User: Which surface of the ubiquitin-related modifier 1 homolog does this 81-residue minibinder cover?

Target: MMHLTLEFGGGLELLCESVKSHNVDVVLESVGEKEGKLVMRDLLCWVKTNLIKERPEMFLKGETVRPGVLVLINDCDWELCGTLDAVLEEKDEIAFISTLHGG

Starting binder: LPRYIREELSKLSREERIKRLRSMIKIVIEEGGFIVEIIQAFLESEIDPEDSLELAEHLARVYEKNMKRLEELMEELKEVL

Here is the predicted structure of the unmutated complex.
């Protein structure tokens, strides 16, 4: 089980019943497949299943975030940390920030 | 630079290190532009202006860290070249 803080901003919180900050406990279900590690791909799947209540296409496209969503892991852009393969650690703070902008 | 990036770079040949540093610099430059675009949108938002300002202030701090990271990467590249 890993304790994380998830922040949603710029309108994405509307997909999660307008709750911006989520203190969550993510349980690693796979036996022997994850080696006790949680990666961002796993977290996005968990968020889709557990927190997203409507219009998941406004947040996700395929197994990743929609273009135009900024993803930060402890204020570091996730693309420097491995993107979908970025390994998460206990008490990491993950932010998903978008504008509902068309420009 | 984060420790894991320095550890990754230390395992690479000179040519591989140069390529990796250029790739990371490109990522940081593109992220900086994205962050600025979002900050501007939040500052001009009429929807929930207090939250938009708070978010813009947070992203400004993220932008500052991003620019420091860019400087460090450029210094690393200069030392390898």
């Amino acid at each position: 089980m890993m304790h994380l803080t998830l922040e949603f901003g710029g309108g994405l919180e509307l997909l999660c019943e307008s709750v911006k900050s989520h203190n969550v406990d993510v349980v690693l279900e796979s036996v022997g497949e994850k080696e006790g590690k949680l990666v961002m791909r796993d977290l996005l799947c968990w968020v889709k299943t557990n927190l997203i209540k409507e219009r998941p296409e406004m947040f996700l496209k395929g197994e990743t975030v929609r273009p135009g969503v900024l993803v930060l892991i402890n204020d570091c852009d996730w693309e420097l940390c491995g993107t979908l393969d970025a390994v998460l650690e206990e008490k990491d703070e993950i932010a998903f920030i978008s504008t509902l902008h068309g420009g | 630079l984060p420790r894991y990036i320095r550890e990754e770079l230390s395992k690479l040949s000179r040519e591989e290190r140069i390529k990796r540093l250029r790739s990371m610099i490109k990522i940081v430059i593109e992220e900086g532009g994205f962050i600025v675009e979002i900050i501007q949108a939040f500052l001009e938002s009429e929807i929930d202006p207090e939250d938009s300002l708070e978010l813009a202030e947070h992203l400004a701090r993220v932008y500052e860290k991003n620019m420091k990271r860019l400087e460090e990467l450029m210094e690393e590249l200069k030392e390898v070249l």

Advisor: It covers a hydrophobic patch on the target's strands, around Leu70, Leu72 and Ile97, along with nearby loops and the helix bearing Leu80. The binder's second and third helices make most of the contacts. All structures and binding outcomes here are computed, not measured. Each variant is compared with the reference, the best design so far.

User: What would you expect methionine in place of the binder's Ile38 to do to binding?

Advisor: Strengthen it, by prediction. Ile38, on the second helix, touches only target Leu70, while methionine also reaches Ile97 and Ser98. Binder Leu59 loosens against Ile97, but the longer, flexible side chain seems to cover the patch better. This variant becomes the reference.

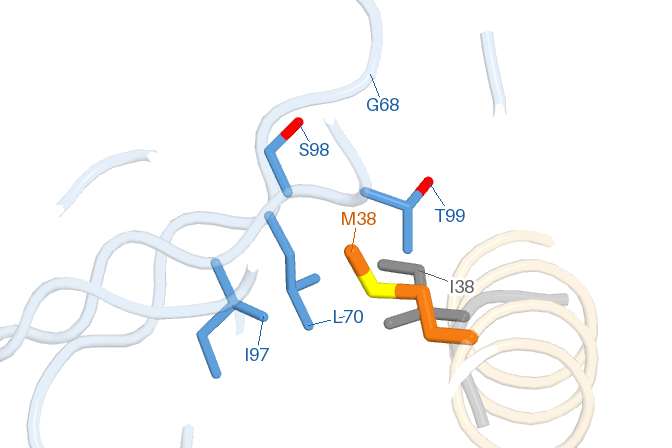
Methionine (orange) in place of Ile38 (gray), with target residues including Leu70, Ile97 and Ser98 in blue. Only one of the repeated predictions is pictured each time, with dashes for its possible hydrogen bonds; the text goes by what most predictions agree on, which may be fewer bonds.

User: Suppose tryptophan stands in place of Met38. Is the binder poorer?

Advisor: Yes, it is predicted to be poorer. Tryptophan keeps methionine's contacts and adds target Thr99, but binder Phe34 loses target Gly68 and Leu70. The bulky ring probably crowds its neighbour, and Met38 stays.

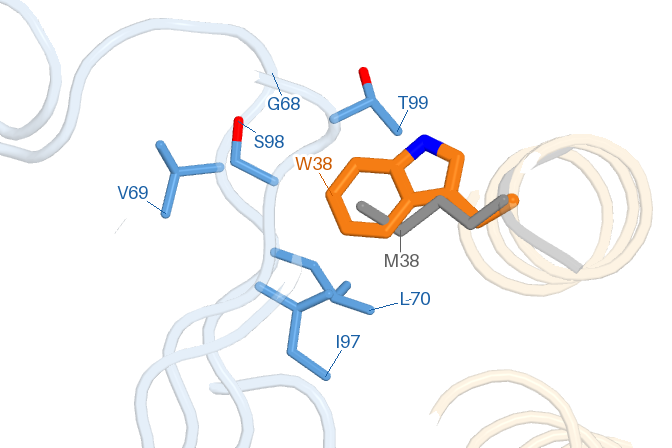
Tryptophan in place of Met38, near target Leu70, Ile97, Ser98 and Thr99.

User: Could valine in place of Phe34, with alanine in place of Leu55, boost affinity?

Advisor: No, predicted binding falls. Phe34, on the second helix, lies across target Gly68, Val69 and Leu70, whereas valine only grazes Leu70. On the third helix, alanine gives up leucine's contact with target Gly9. Both edits remove hydrophobic surface, so either could be responsible.

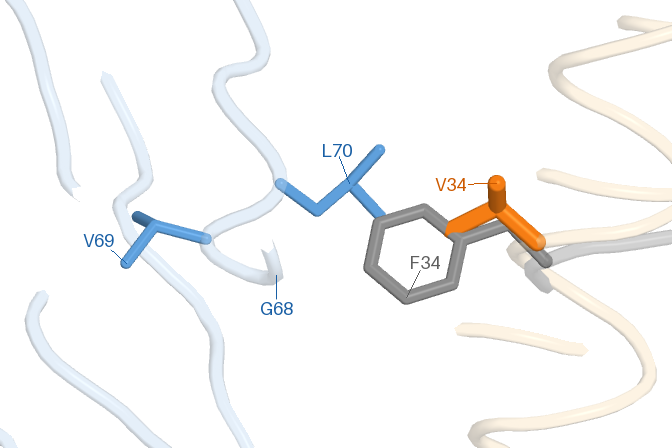
Valine in place of Phe34, beside target Gly68, Val69 and Leu70.

User: What, if anything, should threonine in place of Ile47 do?

Advisor: Probably nothing, as computed binding is about level. This loop isoleucine only brushes target His101, so little seems at stake when threonine makes no lasting contact. Binder Ile5 also slips off target Leu80. The reference is unchanged.

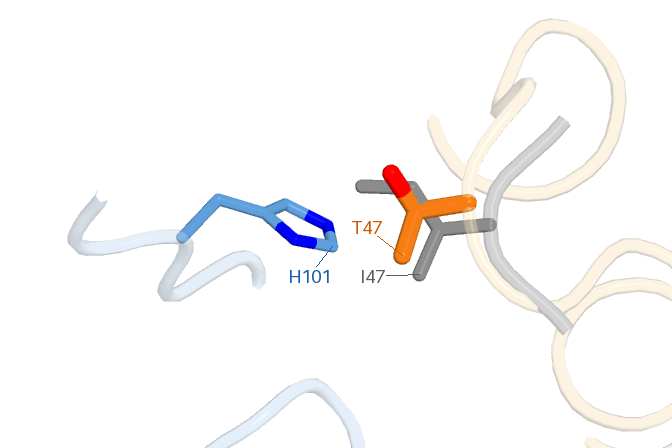
Threonine in place of Ile47, near target His101.

User: With histidine in place of Val62, would binding suffer?

Advisor: Yes, the predicted loss is large. Valine, on the third helix, sits against target Leu72 and Asp75. Histidine keeps both and hydrogen-bonds to the Asp75 backbone, but binder His58 loses its own bond to Asp75, and Leu55 leaves target Gly9. The site may be too tight to take a ring without shifting the helix.

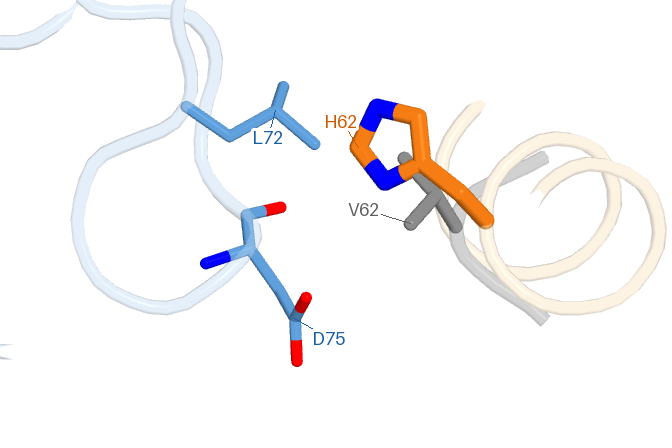
Histidine in place of Val62, beside target Leu72 and Asp75.

User: Could tyrosine in place of Phe42 and glutamate in place of Leu59 tighten binding?

Advisor: No, binding is predicted to be far weaker. In the reference, second-helix Phe42 rests on target Gly10, Ile97 and Thr99, and third-helix Leu59 skims Leu70 and Ile97. The variant cannot be placed reliably, so its contacts are unknown. Burying a hydroxyl or a charge against this greasy patch could be costly, but the two effects cannot be separated.

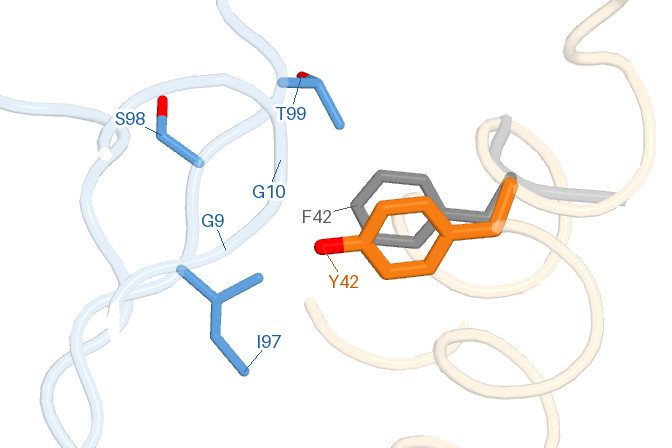
Tyrosine in place of Phe42, overlaid on the reference pose near target Gly10, Ile97 and Thr99.

User: What do you expect from asparagine in place of His58?

Advisor: Weaker predicted binding. His58 hydrogen-bonds from the third helix to target Asp75, while asparagine finds no stable partner. It can donate hydrogen bonds too, but is probably too short here.

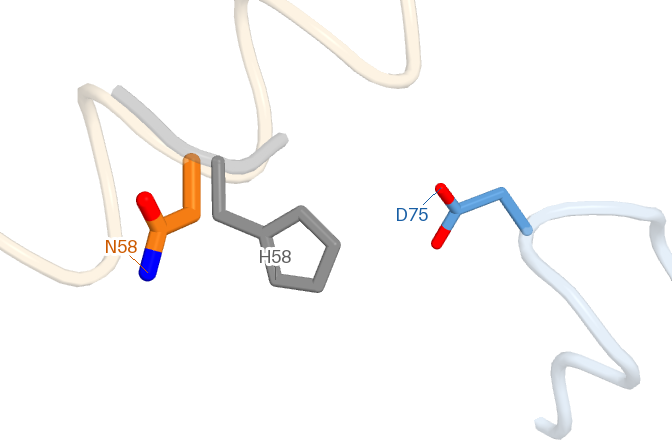
Asparagine in place of His58, near target Asp75.

User: Suppose the binder has lysine in place of Arg3. Is it worse off?

Advisor: No, it is expected to bind about as well. Neither side chain holds a consistent target contact from this first-helix position, and the positive charge is preserved. The reference keeps arginine.

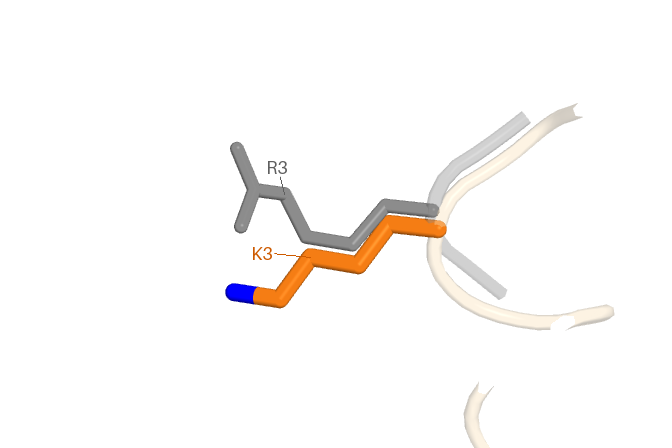
Lysine in place of Arg3, with no target residue close enough to show.

User: Could leucine in place of Phe42, plus lysine in place of Arg69, raise affinity?

Advisor: No, modelled affinity drops. Leucine loses target Ile97 and Thr99 and scarcely reaches Gly10. On the third helix, arginine's packing against target Cys76 gives way to faint lysine contacts with Asp75, Cys76 and Leu80. Binder Ile5 also loses Leu80. Looser packing is a plausible cause, though neither edit can be singled out.

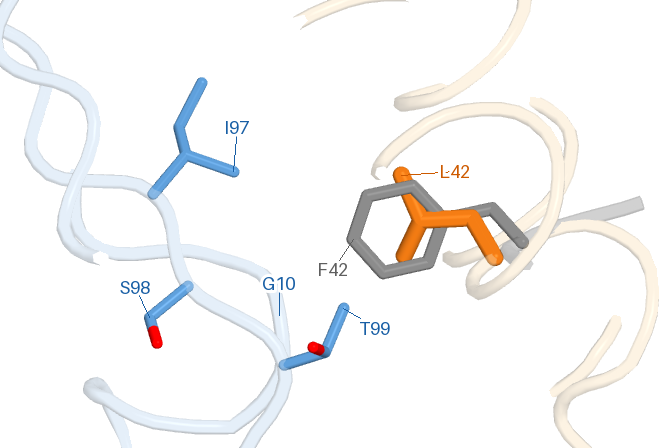
Leucine in place of Phe42, near target Gly10, Ile97 and Thr99.

User: How should tyrosine in place of Leu55 affect binding strength?

Advisor: It is predicted to weaken it. Both side chains lie against target Gly9, and binder Ala41 even gains target Thr99, so the contacts do not explain the decline.

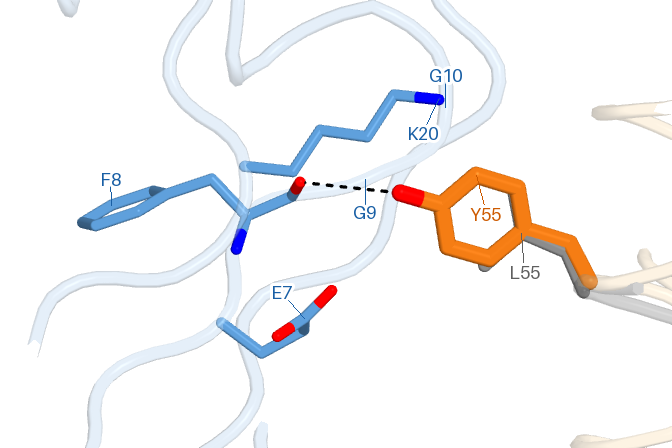
Tyrosine in place of Leu55, near target Phe8, Gly9, Gly10 and Lys20.

User: Given phenylalanine in place of Tyr4 and asparagine in place of Leu55, is the binder poorer?

Advisor: No, it is predicted to be about as good. Either ring at first-helix position 4 meets target Cys81. Asparagine only brushes target Gly9 and Gly10, and binder Ile5 loses target Leu80. Unless the edits offset each other, neither the hydroxyl nor the leucine seems essential. Neither edit is carried forward.

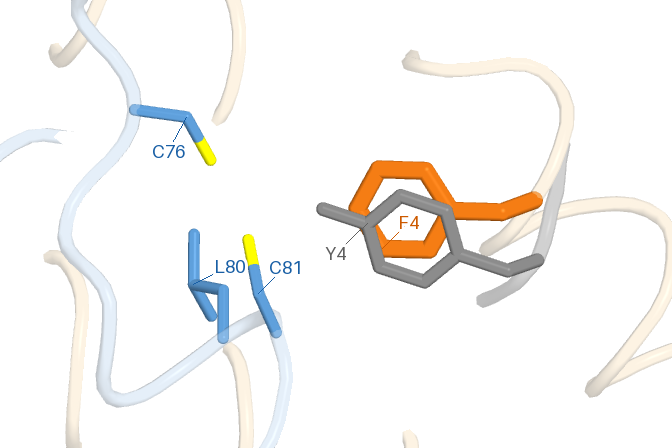
Phenylalanine in place of Tyr4, near target Cys76, Leu80 and Cys81.

User: Could leucine in place of Phe34 improve binding?

Advisor: No, predicted binding stays level. Leucine lets go of target Gly68 and Val69 but stays against Leu70, which suggests that this hydrophobic contact matters most of the three. The reference retains Phe34.

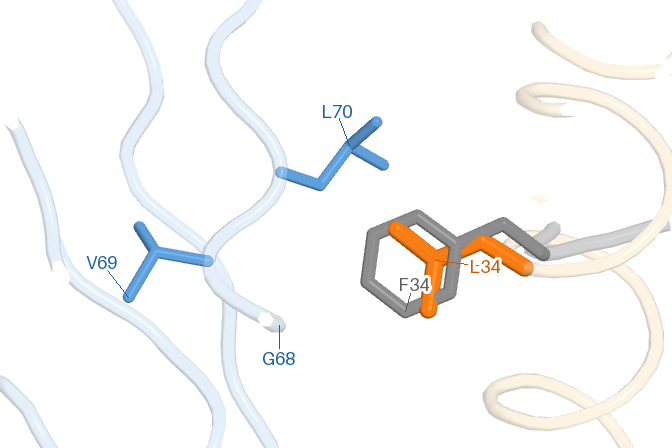
Leucine in place of Phe34, beside target Gly68, Val69 and Leu70.

User: What would alanine in place of Val28 do?

Advisor: Strengthen predicted binding by a large margin. Like valine, alanine touches target Leu80 from the second helix. Binder Glu31 gains target Glu79 and binder Ile35 gains target Leu70, while binder Ile5 and Met24 lose Leu80. The smaller side chain may let the helix settle closer, and alanine also favors helices more than valine does. This variant is the new reference.

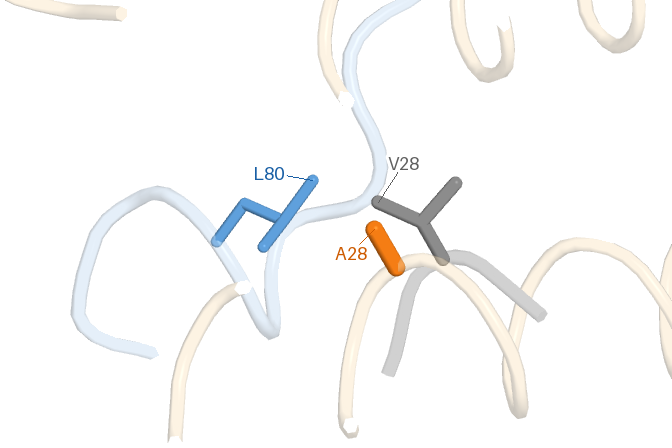
Alanine in place of Val28, beside target Leu80.

User: Suppose there is tyrosine in place of Ile27 and leucine in place of Met38. Does binding weaken?

Advisor: Yes, sharply, according to the prediction. Second-helix Ile27 rests on target Glu79 and Leu80, whereas tyrosine hardly reaches Glu79. Leu38 keeps target Leu70 but loses Ile97 and Ser98. Binder Ala28 and Glu31 come off target Leu80 and Glu79, although binder Tyr4 and Ile5 pick up Gly82 and Leu80. The second helix seems to lose its seating, through either edit or both.

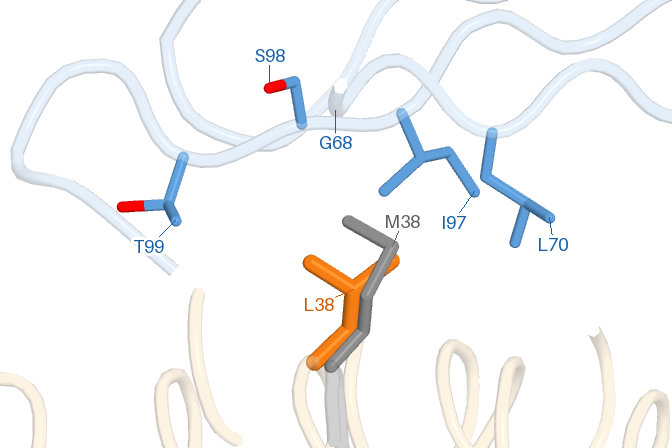
Leucine in place of Met38, near target Leu70, Ile97 and Ser98.

User: Could arginine in place of Glu54, with isoleucine in place of Arg69, boost affinity?

Advisor: Yes, computed affinity rises. Arg69 leans on target Cys76, whereas isoleucine meets Leu80, a good hydrophobic match. Binder Lys65 gains a hydrogen bond to the backbone of target Asn74, while Ala28 loses Leu80. On the third helix, Glu54 has no regular target contact, and arginine there sits near target Lys20, a pairing of like charges with no obvious benefit. Neither edit can be credited alone, and both enter the reference.

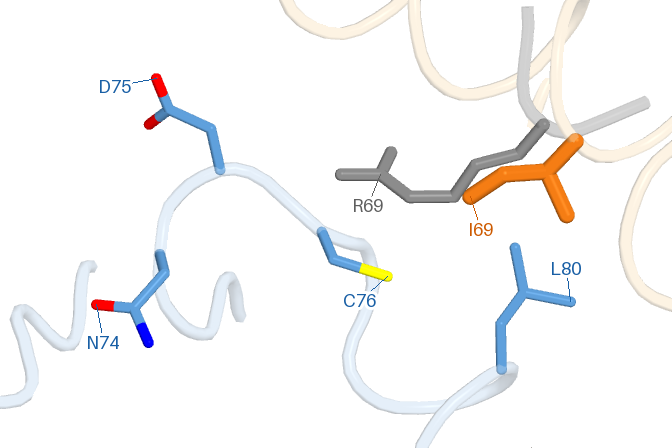
Isoleucine in place of Arg69, near target Asn74, Asp75, Cys76 and Leu80.

User: What do you expect of tyrosine in place of Lys65?

Advisor: Much weaker predicted binding. From the third helix, lysine bonds to the backbone of target Asn74 and lies along Asp75. The variant has no dependable modelled placement, but a rigid, neutral ring plausibly suits this acidic loop less than a flexible, positive side chain.

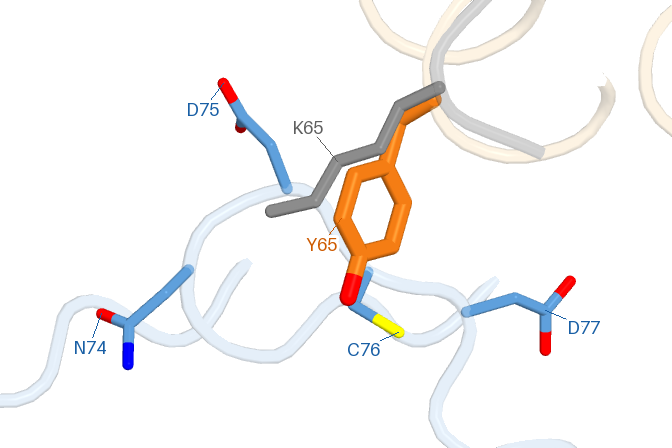
Tyrosine in place of Lys65, overlaid on the reference pose near target Asn74, Asp75, Cys76 and Asp77.

User: Which design comes out best overall?

Advisor: The one with alanine in place of Val28, methionine in place of Ile38, arginine in place of Glu54 and isoleucine in place of Arg69. It is predicted to bind far better than the start, with a confidently modelled interface.

Its sequence: LPRYIREELSKLSREERIKRLRSMIKIAIEEGGFIVEMIQAFLESEIDPEDSLRLAEHLARVYEKNMKILEELMEELKEVL

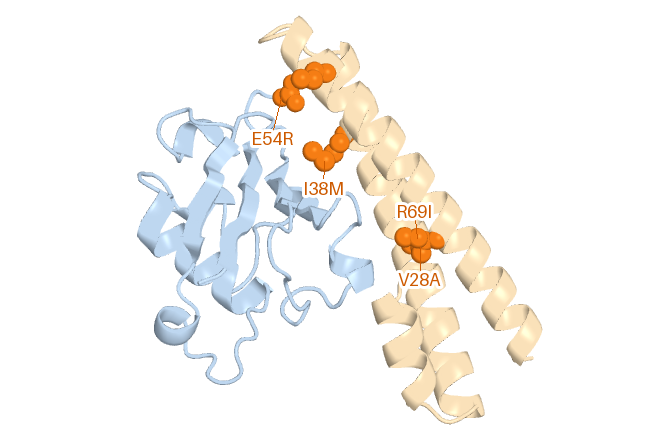
The whole final complex, with the target pale blue, the binder pale orange and the side chains that differ from the start as orange spheres.

User: So what does this target want from a binder?

Advisor: The predictions favor closely fitted hydrophobic side chains over the target's Leu70, Leu72 and Ile97. On the binder, that means flexible methionine at 38, phenylalanine or leucine at 34, compact valine at 62 and probably phenylalanine at 42. Around target Leu80, they favor small alanine at 28 and apparently isoleucine at 27 and 69, though the evidence for 27, 42 and 69 comes only from paired edits. The target's Asn74 and Asp75 are best served by polar partners, the binder's His58 and Lys65.

Binder positions 3 and 47 look tolerant. The predictions argue against large rings at 38, 55, 62 and 65, against shortening His58 and, more tentatively, against adding polarity at 42 and 59 over the hydrophobic patch. An extra contact is not worth pursuing when it displaces those a neighbour already makes.